How does a protein grip a row of strands where greasy side chains lie among charged groups and exposed backbone? Nonpolar surface gains from being covered, while each polar group taken out of water needs a new partner. That is the problem a nanobody faces at this site on an S24 family peptidase from Pantoea dispersa.

The target sequence, which may be one domain of the protein, is: MAKGKLMGFPSPAQDYVERQISLDELCITRPSATYFMRSDSHYPAVGILKNSLLVVDSSVRPVNGSLVIASHEGQLFICRLKLSPVASLISLEDCRVLSRFDDGQADEIFGVITYIVSNTAGI

The starting nanobody is: QVQLQESGGGLVQPGGSLRLSCAASGLTSPPLLMSWYRQAPGKERELVATTIAGTGSNQYADSVKGRFTISRDNAKNTVSLQMNSLKPEDTAVYYCNLGGFEGFRLGSYWGQGTQVTVSS

All structures and binding effects here are computed predictions, and experiments might show otherwise. Each variant is built on the reference, the best design so far, and compared with it.

What happens when the binder takes L32F in CDR1 and S108L in CDR3? Predicted affinity decreases sharply. Binder L32 rests against the target's hydrophobic M37, L76 and F110, while S108 has no steady partner. The variant cannot be placed reliably on the target, so its contacts are unknown. A ring may be too bulky at 32, but either mutation could be responsible.

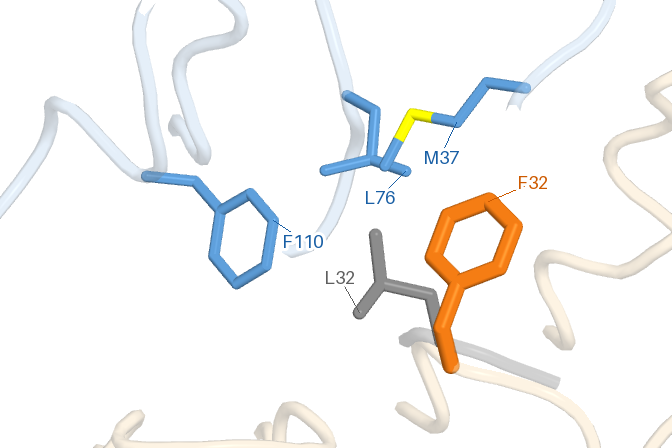
L32F is overlaid on the reference pose near target M37, L76 and F110, with the old side chain gray, the new one orange and target residues blue. The close-ups each come from a single predicted structure, whose polar contacts are dashed; the text goes by what most predictions agree on, which may be fewer bonds.

What about L32N, paired with I52Y in CDR2? Again there is a large decrease in predicted affinity, with no dependable pose. Both original side chains touch target F110. A polar amide plausibly suits that greasy patch less than leucine does, though this pair cannot separate the two effects.

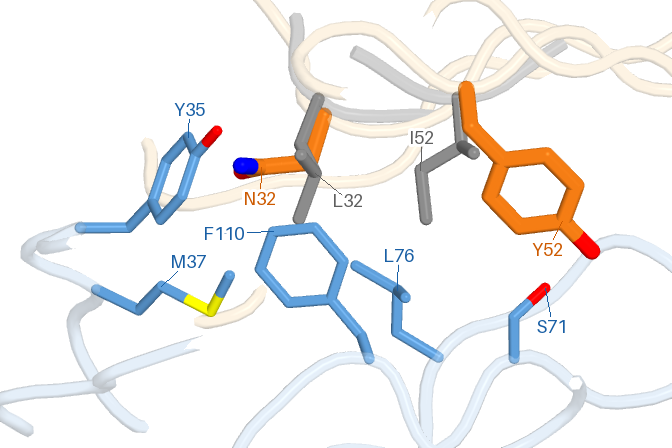
L32N and I52Y are overlaid on the reference pose near target M37, L76 and F110.

Does CDR3 accept a positive charge through L106K? Predicted affinity decreases steeply. Binder L106 lies against target L76 and I78, and the lysine variant has no clear placement. The likely cost is drawing a charge out of water toward nonpolar side chains.

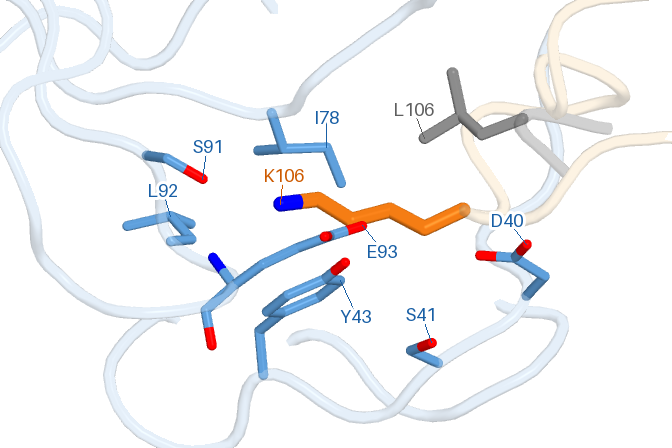
L106K is overlaid on the reference pose near target D40, I78 and E93.

How do R105H and L106T fare together? Predicted affinity is essentially unchanged, and the reference stays. The binder trades the hydrogen bond from R105 to target N51 for histidine packing against target D40 and E93. Threonine keeps none of the leucine's steady contacts. Perhaps the histidine compensates, or perhaps a small neutral residue at 106 costs little.

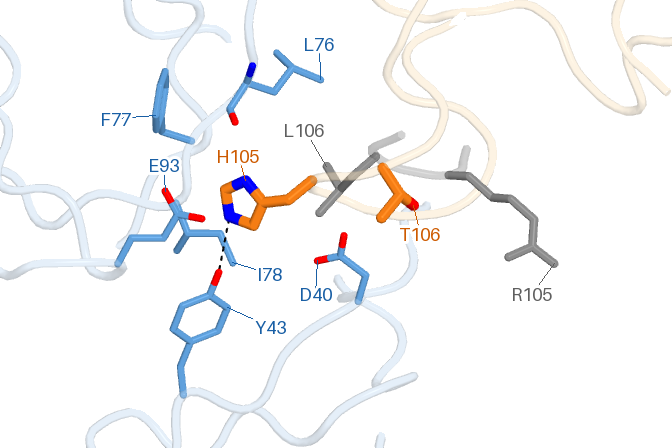
R105H and L106T appear near target D40, L76, I78 and E93, with the old binder overlaid on the new pose.

What follows from G54D in CDR2 with L106Y? Predicted affinity decreases greatly, and the pose becomes uncertain. Binder G54 only grazes target Y35, and aspartate adds bulk and charge there. Tyrosine may be too large for the leucine's place by target L76 and I78, but neither mutation is tested alone.

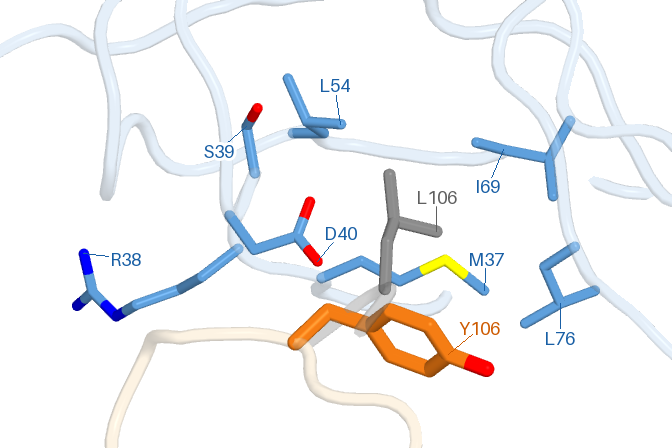
L106Y is overlaid on the reference pose near target M37, I69 and L76.

Suppose CDR1 takes S35I alone: what then? The result is a large decrease in predicted affinity. Binder S35 hydrogen-bonds to the backbone of target G74. No reliable pose emerges with isoleucine, which lacks the hydroxyl and may crowd this close approach to the target loop.

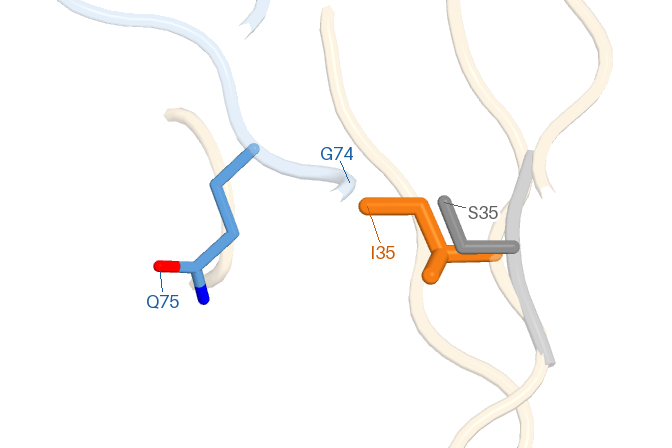
S35I is overlaid on the reference pose beside target G74 and Q75.

What does G100D do in CDR3? Predicted affinity decreases strongly, leaving no trustworthy pose. Binder G100 just brushes target L76. Aspartate could put a charge beside that hydrophobic residue, or restrict a loop shape that glycine allows.

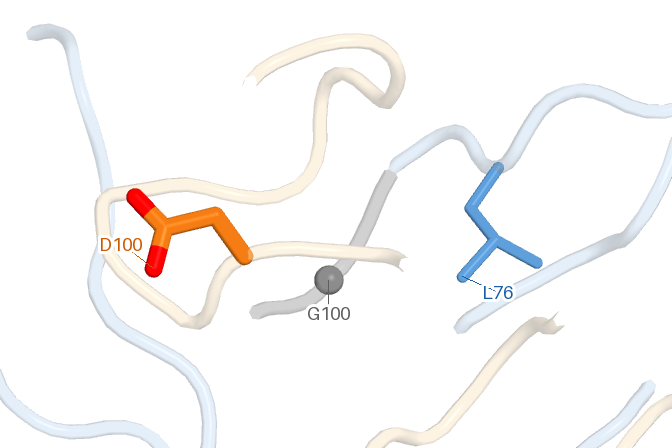
G100D is shown beside target L76.

And F104N, farther along the same loop? Predicted affinity decreases, though less severely. Binder F104 leans on target M37 and makes a backbone-to-backbone hydrogen bond with target R38. Asparagine could in principle keep that bond, so lost aromatic packing is the likelier cause, although the variant's placement is too uncertain to confirm it.

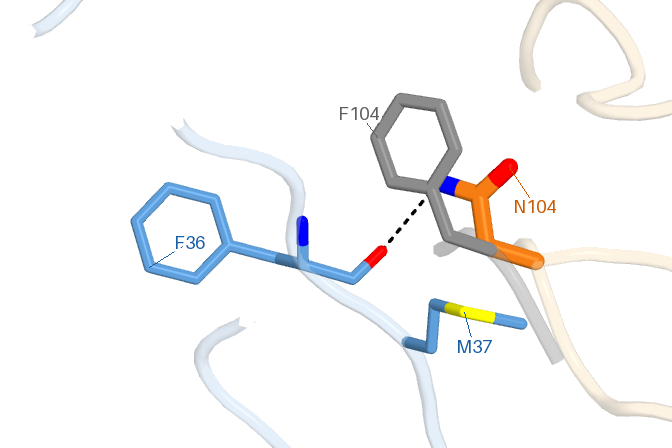
F104N is shown with target F36 and M37.

Does exchanging one polar residue for another, T50Q in CDR2, matter? It brings a steep decrease in predicted affinity. Binder T50 makes only glancing contact with target G74, and the variant has no settled pose. The longer glutamine may simply lack room.

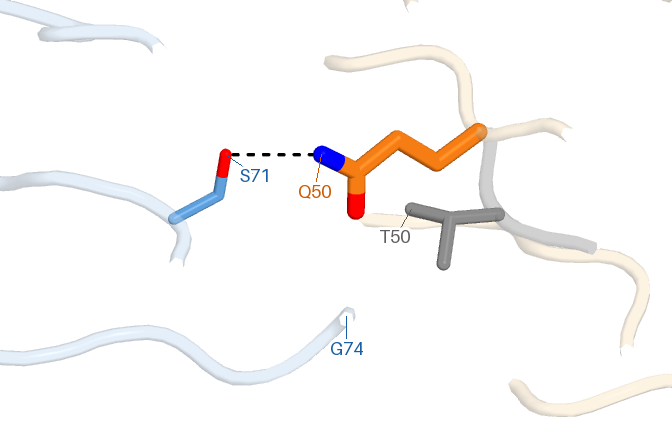
T50Q is shown with target S71 and G74.

What comes of two isoleucines in CDR3, F101I and L106I? Predicted affinity increases, and this variant becomes the reference. Binder I106 keeps the leucine's contacts with target L76 and I78, adds M37 and I69, and forms a backbone hydrogen bond with R38. Position 101 has no steady contact before or after. Nearby, binder E102 and G103 gain hydrogen bonds to the backbone of target F36, while binder I52 loses its packing against target F110.

Isoleucine favors extended backbones, so the loop may now lie better along the target strand. Neither mutation can take the credit alone.

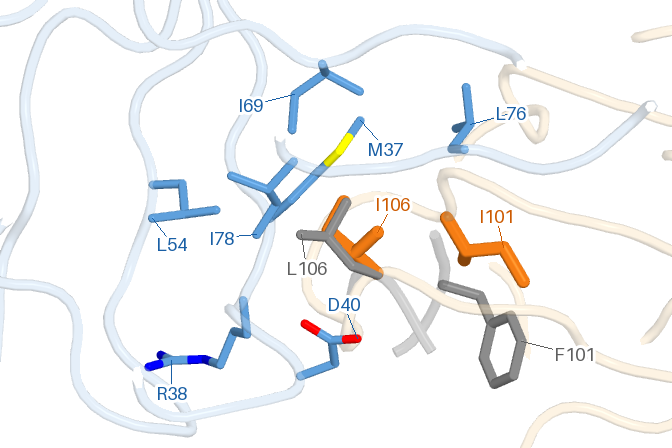
F101I and L106I are shown with target M37, R38, I69, L76 and I78.

How does CDR2 respond to I52Y with G54P? Predicted affinity increases, and both mutations are carried forward. Where binder I52 only skims target S71 and E108, tyrosine settles against E108. Proline reaches target F110 from a position that had no steady contact, and its ring may also stiffen the loop. Binder L32 gives up a contact with target Y35. Since tyrosine is acceptable here, L32N looks the likelier culprit in their earlier pairing, though the background differs.

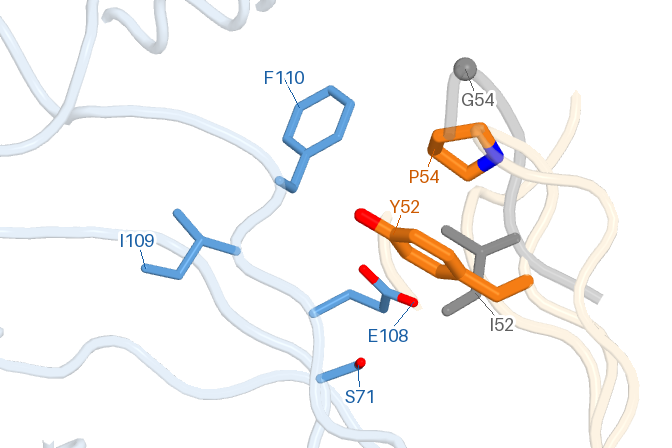
I52Y and G54P are shown with target S71, E108 and F110.

What if Q59L in CDR2 accompanies I106R? Predicted affinity decreases sharply, with no credible pose. Binder Q59 touches target A106, while binder I106 sits among target I69, L76 and I78. The earlier lysine result suggests that positive charge is again the trouble, though Q59L may contribute.

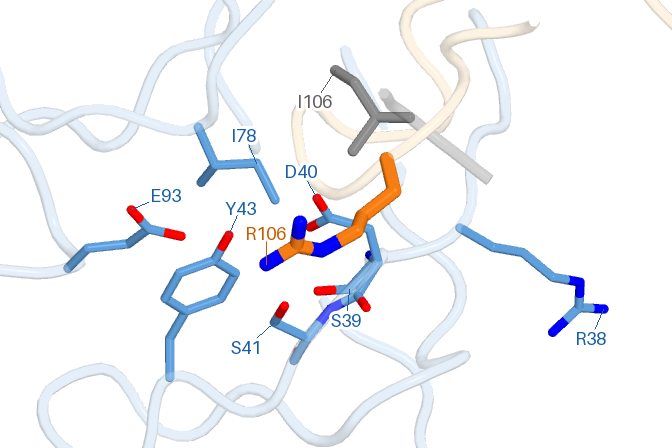
I106R is overlaid on the reference pose near target R38, D40 and I78.

Can the nonpolar ring of I106P stand in for isoleucine? A large decrease in predicted affinity follows, and the pose is unresolved. Proline has no backbone NH and constrains the chain, so it may disrupt both the pairing with target R38 and the packing against I69, L76 and I78.

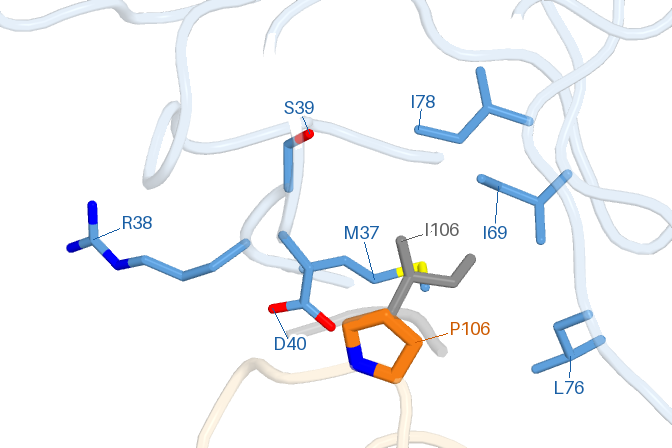
I106P is shown with target R38, I69, L76 and I78.

Where do L32N and R105W lead? Predicted affinity decreases greatly, and the variant cannot be positioned with confidence. Tryptophan removes a like charge near target K50, but also replaces the arginine that hydrogen-bonds to target N51. Asparagine again displaces the leucine covering target M37, L76 and F110. Suspicion of L32N grows, although it is never isolated.

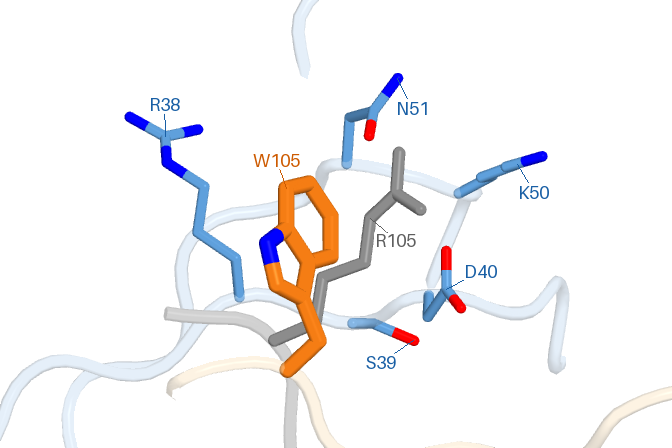
R105W is shown with target D40, K50 and N51.

What is the effect of Y52F with G100R? Predicted affinity decreases steeply. Binder F52 keeps target E108 and adds F110, while R100 only brushes target L76, where glycine brushes M37 too. Elsewhere the binder gains hydrogen bonds to target Q75 and E108, but its L32 loses target M37 and its E102 loses target Y35 and F36. These mixed changes do not explain so large a drop. Together with G100D, the result suggests that position 100 prefers glycine.

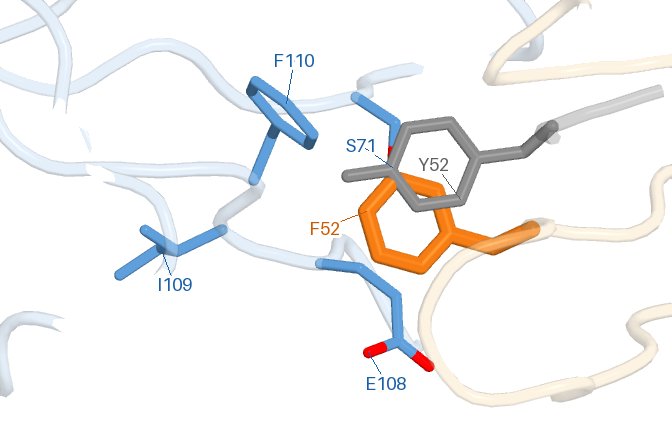
Y52F is shown with target S71, E108 and F110.

What about the neighboring glycine, with G99V? Predicted affinity increases, making this the new reference. Glycine scarcely reaches target L76, whereas valine presses against both Q75 and L76, apparently filling spare space. Binder Y37 and N97 gain hydrogen bonds to target Q75, and binder I101 meets target F110. The gain comes despite binder L32 losing target M37, and binder S35 and L47 losing their hydrogen bond and packing, respectively, with target G74.

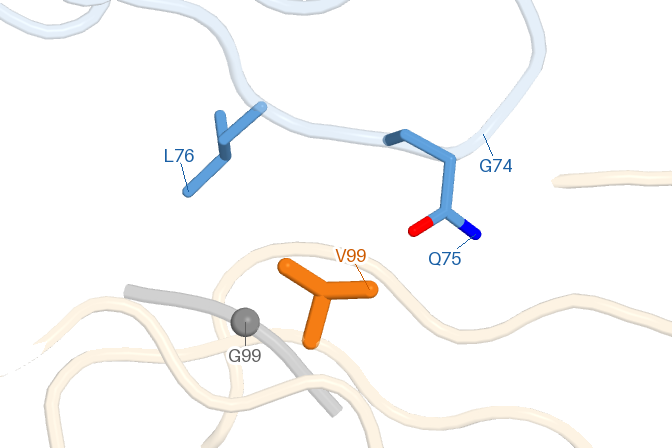
G99V is shown with target G74, Q75 and L76.

How do I101E and S108V fare in CDR3? Predicted affinity decreases by a wide margin, with no reliable pose. Binder I101 now lies against target Y35 and F110, an unpromising setting for a carboxylate. Binder S108 hydrogen-bonds to target Q75, which a valine side chain cannot do. Either change could account for the result.

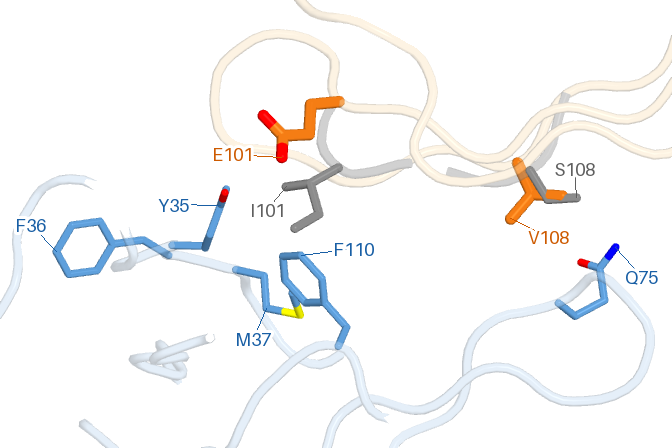
I101E and S108V are overlaid on the reference pose near target Y35, Q75 and F110.

What does S35D do in CDR1? Predicted affinity decreases strongly, and the placement is again uncertain. Binder S35 by now only grazes target G74, so losing that earlier hydrogen bond cannot be the reason. With isoleucine and aspartate both disfavored, the position probably needs something small and uncharged.

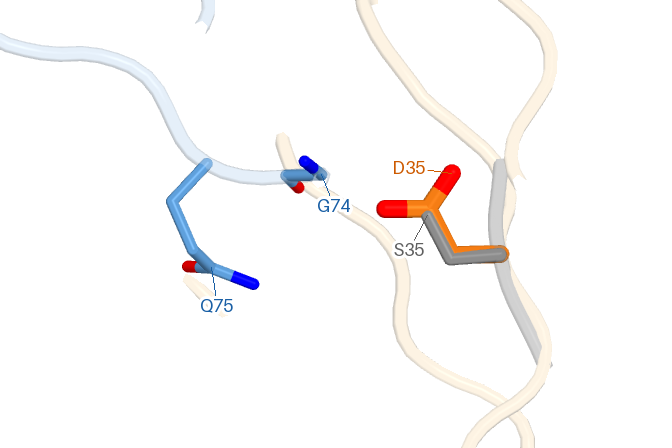
S35D is overlaid on the reference pose beside target G74 and Q75.

The best design overall carries I52Y, G54P, G99V, F101I and L106I. Its predicted affinity shows a large increase over the start, and its interface is modelled with moderate confidence.

Its sequence is: QVQLQESGGGLVQPGGSLRLSCAASGLTSPPLLMSWYRQAPGKERELVATTYAPTGSNQYADSVKGRFTISRDNAKNTVSLQMNSLKPEDTAVYYCNLVGIEGFRIGSYWGQGTQVTVSS

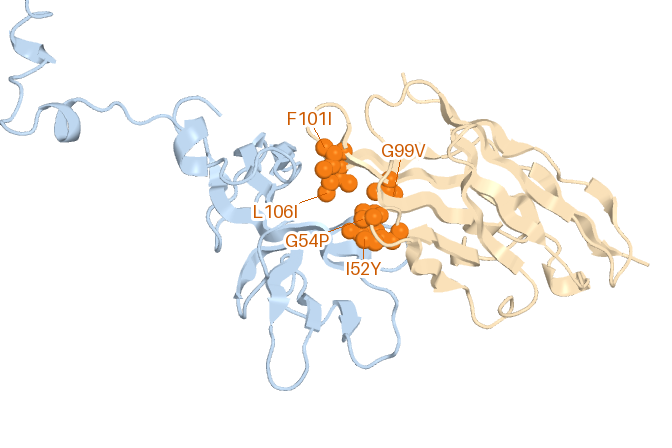
The final complex shows the target in pale blue and the binder in pale orange, with side chains that differ from the start as orange spheres.

So what does this target want from a binder? The predictions favor aliphatic side chains over its hydrophobic strands. Binder L32, L33, V99 and I106 surround target L76, with I106 also reaching M37, and binder I101 covers target Y35 and F110. Aromatic rings suit binder 104, against target F36, and binder 52, where tyrosine meets target E108 and is favored in company with P54.

Polar contacts frame that packing. Binder F104 pairs with the backbone of target R38, and binder R105 forms a salt bridge with target D40 and a hydrogen bond with N51, though histidine is tolerated there alongside T106. Binder Y37, N97 and S108 all hydrogen-bond to target Q75.

The predictions disfavor positive charge or proline at binder 106, larger residues at 35 and 50, charge at 100 and asparagine at 104. Less certainly, they disfavor polar replacements at 32 and 101. A faint contact does not always mean free space: added bulk helps at 99, while the modelled interface does best with S35, T50 and G100 left small.